Side-chain replacements in a nanobody directed at a Sphingobacterium AraC/XylS-type protein

The target was an HTH araC/xylS-type domain-containing protein from an unclassified Sphingobacterium: MEIAYNSVKLSAHGVLSRYLTMLLQILGRQIVVDHVAAKQEEDDDKIRSFESLVDSHYAQQRYPSFYAEQLNISINYLNRICRKNRSTSCGTIIRGRILLESERLLYHTFKTVKEIAFELGFENVPYFSTFFKANKGMSPEEFRKNC

The starting binder was a nanobody, numbered sequentially along its chain: QVQLVESGGGLVQPGGSLRLSCAASGSFILSDLMGWYRQAPGKQRELVAHIFSGGGTGYADSVKGRFTISRDNAKNTVYLQMNSLKPEDTAVYYCNELDLERIDGRPEFIPDDDSWGQGTQVTVSS

In silico complex, binder last:
């Protein structure tokens, strides 16, 4: 069976070449997978760092530029990771944290609207009241009354 | 990236009305702070109205009393009702997400330069 002999035996060069080709393809796919995973992990770390900074600084720092500078990234990149990972802008996250604390203080304390405004870093009561009403649809006094 | 889609523009006579709409493509959720801009030929884009998610609004002096911005959070859409239209209102109208930044010691509205749509043309002519 002359044909059977030829079909069974592969040259050592042919076997080695096929094996090397397979290894290079596997290594190439793994490198691409590793790069994508590292990029996503970096973005996850940046978004968590951003949220931690907001939680620590929201009463003194209301603008995205401060947070972008602390993270050594551009505002545009910060917005991109916020949209990707939180479905919203970084400014919305910052304002949301201030608003959440406003509601908590109004609901859970007897602090005056003036005390709350200054605790949250607002220059005056009218500015705080305007901010709160624009975002909640009612004044801080109305919100407290309806709790 | 998000693509904002403006619609509702057209040709109208002075004193007429138009209602513009702005929606995001896909499943994007619009920001808590949105605005309408316009750009007349040879001019820079200018902010004409803004709206917060809670319904707080503001307007440029040139459109105050004639334009009304509104939003429907359930439909994820922002509107601009334009009444008593004048020839100087002729422009391409754009919506965008806004943020606040401190520039030269003052808070200013800043659009997201990565989110501009194609806009919708409004033409007011006799």
């Amino acid at each position: 069976m002359e044909i059977a002999y030829n079909s069974v035996k592969l040259s050592a060069h042919g076997v080695l070449s096929r094996y090397l080709t397979m290894l290079l393809q596997i290594l190439g796919r793994q490198i691409v997978v590793d790069h994508v995973a590292a990029k996503q992990e970096e973005d996850d770390d940046k978004i968590r760092s951003f949220e931690s900074l907001v939680d620590s600084h929201y009463a003194q720092q209301r603008y995205p530029s401060f947070y972008a500078e602390q993270l050594n990234i551009s505002i545009n990149y910060l917005n991109r990771i916020c949209r990707k990972n939180r479905s919203t802008s970084c400014g919305t996250i910052i304002r949301g944290r201030i608003l959440l604390e406003s509601e908590r203080l109004l609901y859970h304390t007897f602090k005056t609207v003036k005390e709350i405004a200054f605790e949250l870093g607002f220059e005056n009561v009218p500015y705080f009241s305007t901010f709160f009403k624009a975002n909640k649809g009612m004044s801080p006094e109305e919100f407290r009354k309806n709790c | 990236q998000v693509q904002l889609v403006e619609s509702g523009g057209g040709l109208v006579q002075p004193g007429g009305s138009l209602r513009l709409s702005c929606a995001a493509s896909g499943s994007f959720i619009l920001s808590d702070l949105m605005g309408w801009y316009r750009q007349a030929p040879g001019k820079q884009r200018e902010l004409v109205a803004h709206i917060f998610s809670g319904g707080g609004t503001g307007y440029a002096d040139s459109v105050k009393g004639r334009f009304t911005i509104s939003r429907d959070n359930a439909k994820n859409t922002v509107y601009l009702q334009m009444n008593s239209l004048k020839p100087e209102d002729t422009a391409v109208y754009y919506c965008n997400e806004l943020d606040l930044e401190r520039i030269d010691g003052r808070p200013e509205f800043i659009p997201d330069d990565d989110s501009w749509g194609q806009g919708t043309q409004v033409t007011v002519s006799s």

All structures, and all judgements of whether binding rose, fell or held steady, were computed rather than measured.

The first round changed glycine 56 to isoleucine in the binder's CDR2 and likely gave a poorer binder. Gly56 had formed a backbone-to-backbone hydrogen bond with target Ala134, whereas Ile56 rested against Lys133 and Ala134. The added packing apparently did not repay the lost bond, and the starting sequence remained the working design.

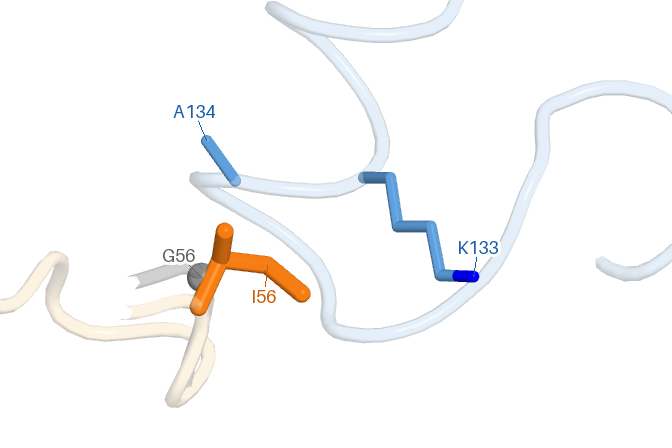
Glycine 56 to isoleucine, with the old residue in gray, the new one in orange, and target Lys133 and Ala134 in blue. These views use one predicted model apiece and draw its polar contacts as dashes; the description keeps to bonds found in a majority of the models.

Changing phenylalanine 52 to tryptophan, also in CDR2, was predicted to leave a much stronger binder. Phe52 had touched only target Ala134, but the larger indole also reached Arg95 and Asn135. This broader coverage probably outweighed the loss of binder Leu33's contact with Arg95. Trp52 entered the working design.

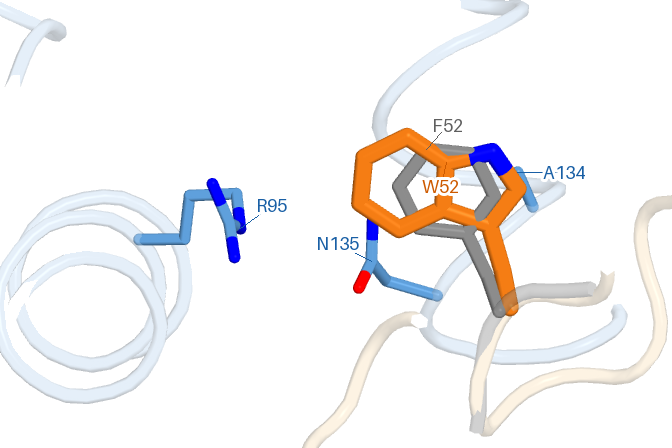
Phenylalanine 52 to tryptophan, with target Arg95, Ala134 and Asn135.

In CDR3, the leucine 100 to valine replacement was neutral for predicted binding. Both side chains lay against target Tyr63, suggesting that a shorter aliphatic group sufficed there. Leu100 was retained.

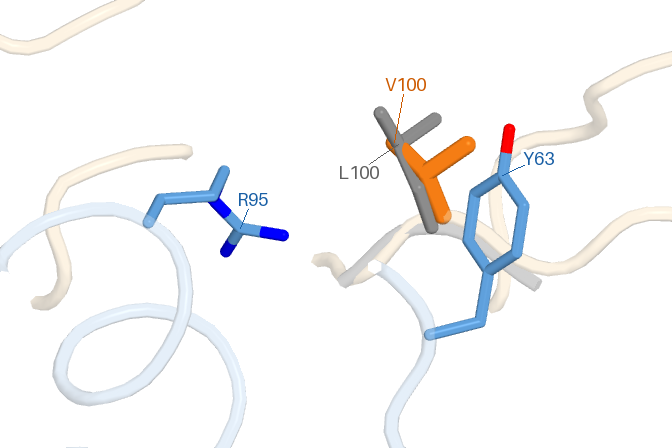
Leucine 100 to valine, with target Tyr63 and Arg95.

After the change of aspartate 112 to asparagine in CDR3, the interface was plausibly more stable. Asp112 had paired with target Arg83 in the starting model but had no lasting partner in the working design, and Asn112 only grazed target Asn79. These contacts did not explain the gain. Asn112 was carried forward.

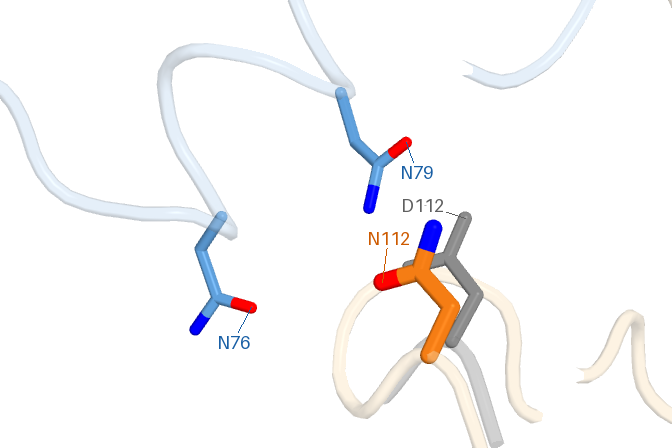
Aspartate 112 to asparagine, with target Asn76 and Asn79.

Following the change of leucine 98 to tyrosine in CDR3, the nanobody was expected to bind far less tightly. Either residue merely brushed target Arg95, so the contacts left the loss unexplained. Leu98 stayed.

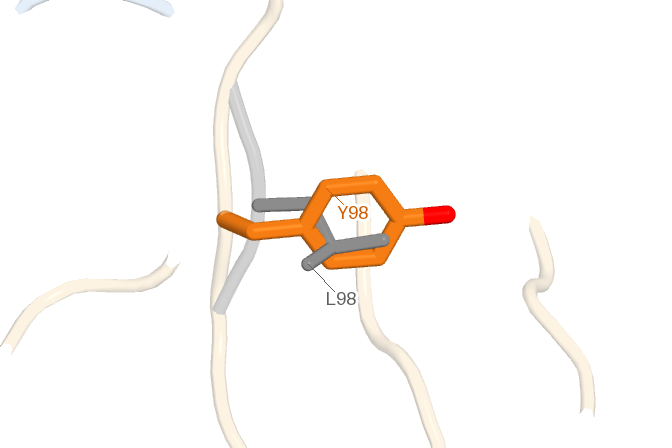
Leucine 98 to tyrosine, with no target residue near enough to be drawn.

Changing glutamate 101 to glutamine in CDR3 sharply reduced predicted affinity. Glu101 had sat against target Ser65, hydrogen bonding to its backbone and side chain, while Gln101 lay against Ile75 instead. A charged carboxylate, whose oxygens both accept hydrogen bonds, probably suited this serine better than an amide did. Glu101 was kept.

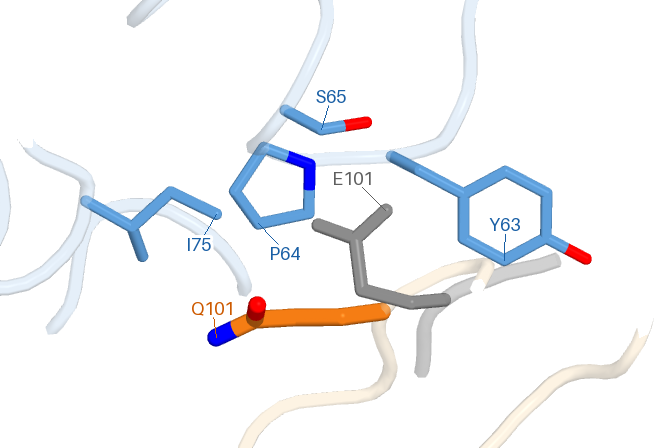
Glutamate 101 to glutamine, with target Tyr63, Pro64, Ser65 and Ile75.

The next round, aspartate 99 to valine in CDR3, likely produced a far poorer binder. Valine preserved the contact with target Pro64 but gave up the hydrogen bond to the Gly91 backbone and the salt bridge with Arg95. Nonpolar contact alone seemed inadequate at this site, and the replacement was discarded.

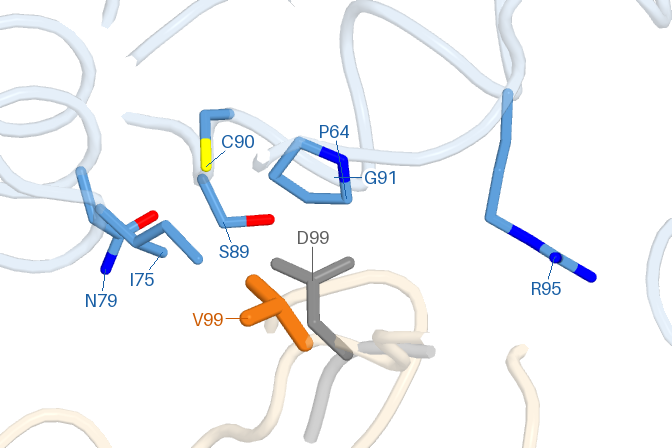
Aspartate 99 to valine, with target residues including Pro64, Gly91 and Arg95.

Switching aspartate 32 to isoleucine in CDR1 was predicted to leave a much weaker binder. The backbone hydrogen bond and packing with target Thr92 survived, but the side-chain hydrogen bond disappeared, and simple packing replaced the salt bridge with Arg95. As at position 99, this arginine appeared to favor an acidic partner. Asp32 remained.

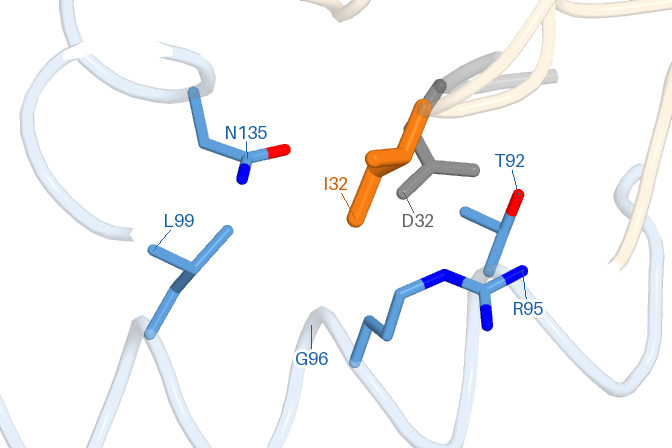
Aspartate 32 to isoleucine, with target residues including Thr92 and Arg95.

The asparagine 112 to isoleucine replacement made little difference to computed binding. Where Asn112 had skimmed target Asn79, Ile112 settled against Asn79 and Ser89, but binder Asp114 lost its salbridge with target Arg80. The effects may have cancelled, and the working design kept Asn112.

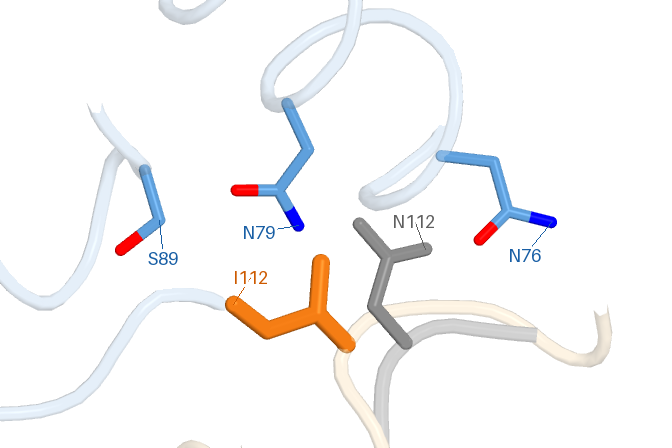
Asparagine 112 to isoleucine, with target Asn76, Asn79 and Ser89.

The interface was plausibly as stable as before after the change of arginine 102 to methionine in CDR3. Methionine still lay against target Tyr63 but lacked the arginine's hydrogen bond to that residue and its salt bridge with Glu123. It also removed a positive charge from beside target Arg62, which perhaps offset those losses. Arg102 was retained.

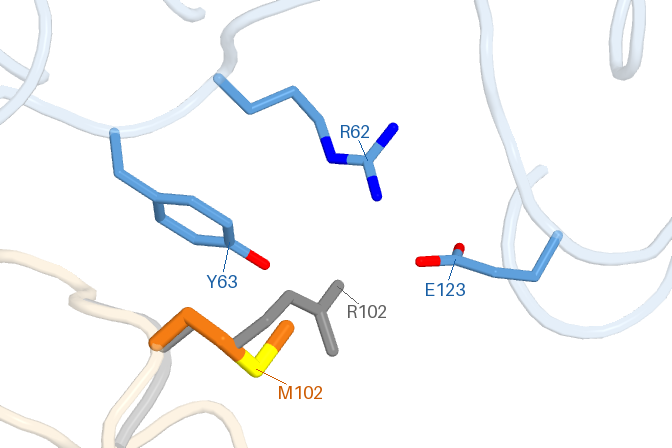
Arginine 102 to methionine, with target Arg62, Tyr63 and Glu123.

Following the change of proline 107 to glutamate in CDR3, the nanobody was expected to bind more tightly. Pro107 had made only glancing contact with target Tyr63 and Tyr127. Glu107 hydrogen bonded to both and packed against Tyr63, while binder Ser53 gained a hydrogen bond to target Asn135. Tyrosine hydroxyls are good donors to a carboxylate, which probably contributed to the gain. Glu107 joined the working design.

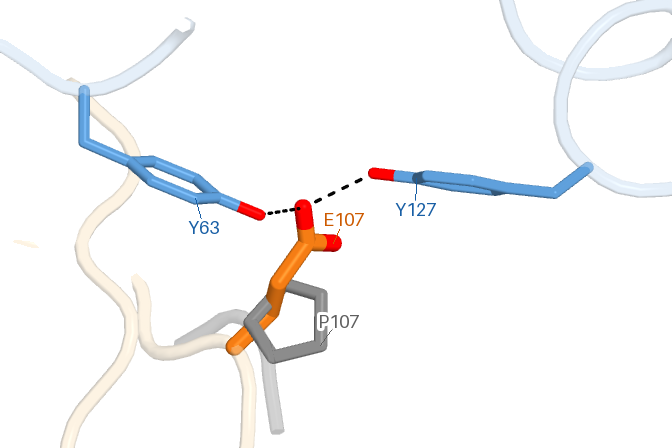
Proline 107 to glutamate, with target Tyr63 and Tyr127.

Reversing that charge, from glutamate 107 to lysine, reduced modelled affinity. Lys107 bonded to and rested on target Tyr127 but no longer engaged Tyr63, which also lost its hydrogen bond with binder Arg102. The looser hold on Tyr63 was a likely cause, and Glu107 stayed.

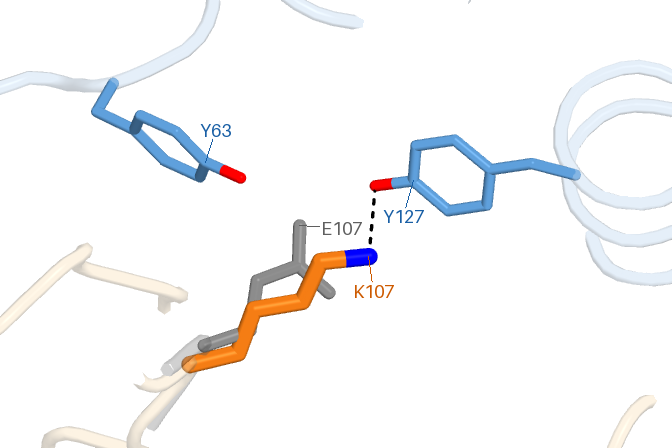
Glutamate 107 to lysine, with target Tyr63 and Tyr127.

Changing aspartate 99 to serine likely made a far poorer binder than the working design. Ser99 held no persistent contact, forfeiting those with target Pro64, Gly91 and Arg95. Together with the valine result, this suggested that the site needed aspartate's charge and reach, which a small neutral polar group could not supply. Asp99 was kept.

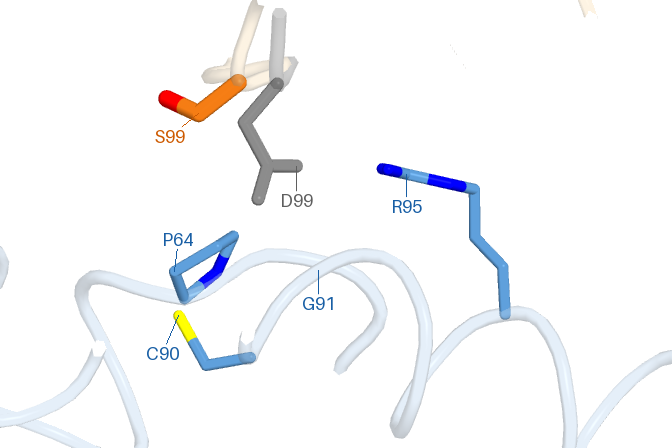
Aspartate 99 to serine, with target Pro64, Cys90, Gly91 and Arg95.

Converting glycine 54 to aspartate in CDR2 was predicted to weaken the binder greatly. Gly54 had bonded backbone to backbone with target Ala134 and Asn135, whereas Asp54 lay against Asn135 and Lys136 and bonded to the Lys136 backbone. Binder Trp52 and Ser53 also lost their contacts with Asn135, as did Gly55 with Ala134. Glycine probably allowed a loop shape on which its neighbors depended, and it was retained.

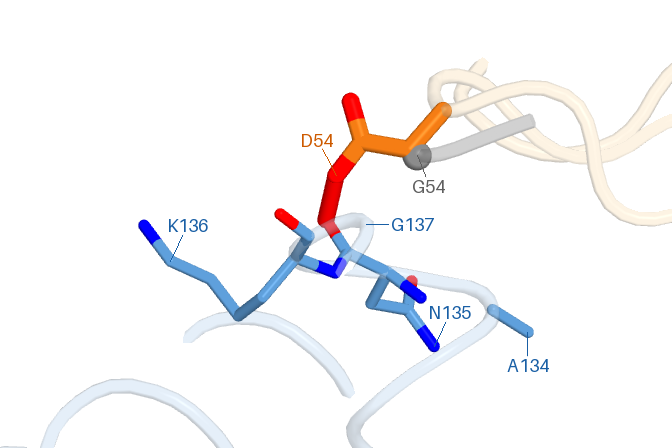
Glycine 54 to aspartate, with target Ala134, Asn135, Lys136 and Gly137.

The serine 27 to asparagine replacement in CDR1 was neutral for predicted binding. Both residues scarcely reached target Ser87, consistent with a peripheral position. Ser27 remained.

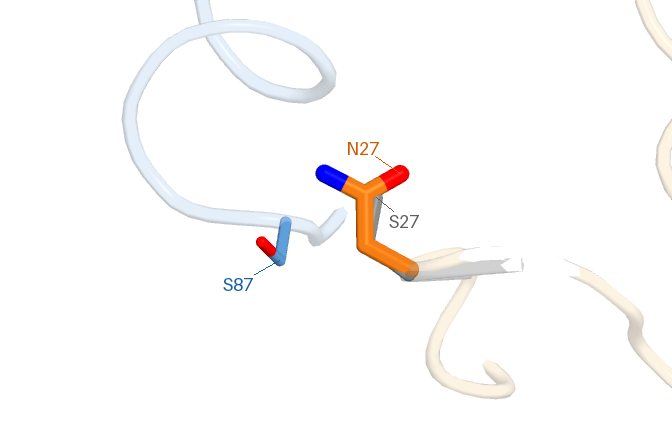
Serine 27 to asparagine, with target Ser87.

After the change of glutamate 107 to methionine, the interface was plausibly much less stable. Met107 still packed against target Tyr63, but the hydrogen bonds to Tyr63 and Tyr127 were gone, as were those from binder Ser53 to target Asn135 and from binder Arg102 to Tyr63. Glutamate's advantage therefore seemed to lie in hydrogen bonding more than in bulk, and Glu107 was kept.

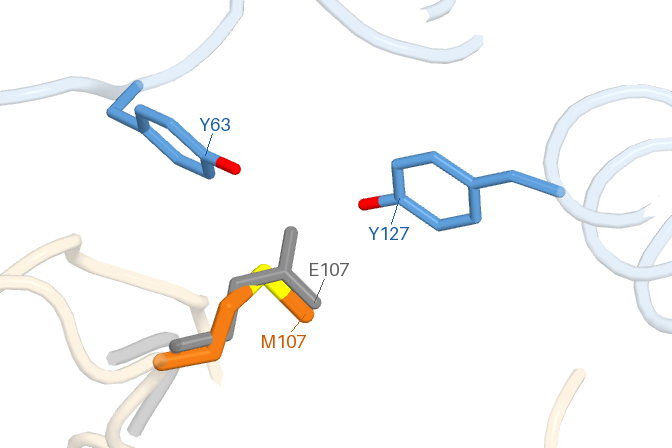
Glutamate 107 to methionine, with target Tyr63 and Tyr127.

The best design overall carried Trp52, Asn112 and Glu107, had a confidently modelled interface, and was predicted to bind far better than the starting nanobody: QVQLVESGGGLVQPGGSLRLSCAASGSFILSDLMGWYRQAPGKQRELVAHIWSGGGTGYADSVKGRFTISRDNAKNTVYLQMNSLKPEDTAVYYCNELDLERIDGREEFIPNDDSWGQGTQVTVSS

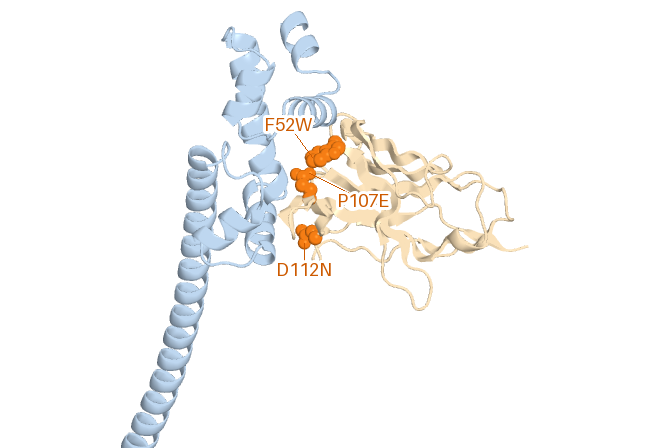
The whole final complex, with the target in pale blue, the binder in pale orange, and the side chains that differ from the start as orange spheres.

Taken together, the predictions favored a binder with well-placed carboxylates: Asp32 and Asp99 at target Arg95, Glu101 at target Ser65, and Glu107 at target Tyr63 and Tyr127. In CDR2 they favored a large aromatic side chain at position 52, spanning target Arg95, Ala134 and Asn135, with glycines at 54 and 56 bonding to the target's backbone. Binder position 112 did better uncharged, as asparagine or isoleucine, while positions 27, 100 and 102 tolerated the replacements tried. The predictions disfavored removing the carboxylates at 32, 99, 101 or 107, putting aspartate at 54 or isoleucine at 56, and enlarging Leu98 to tyrosine.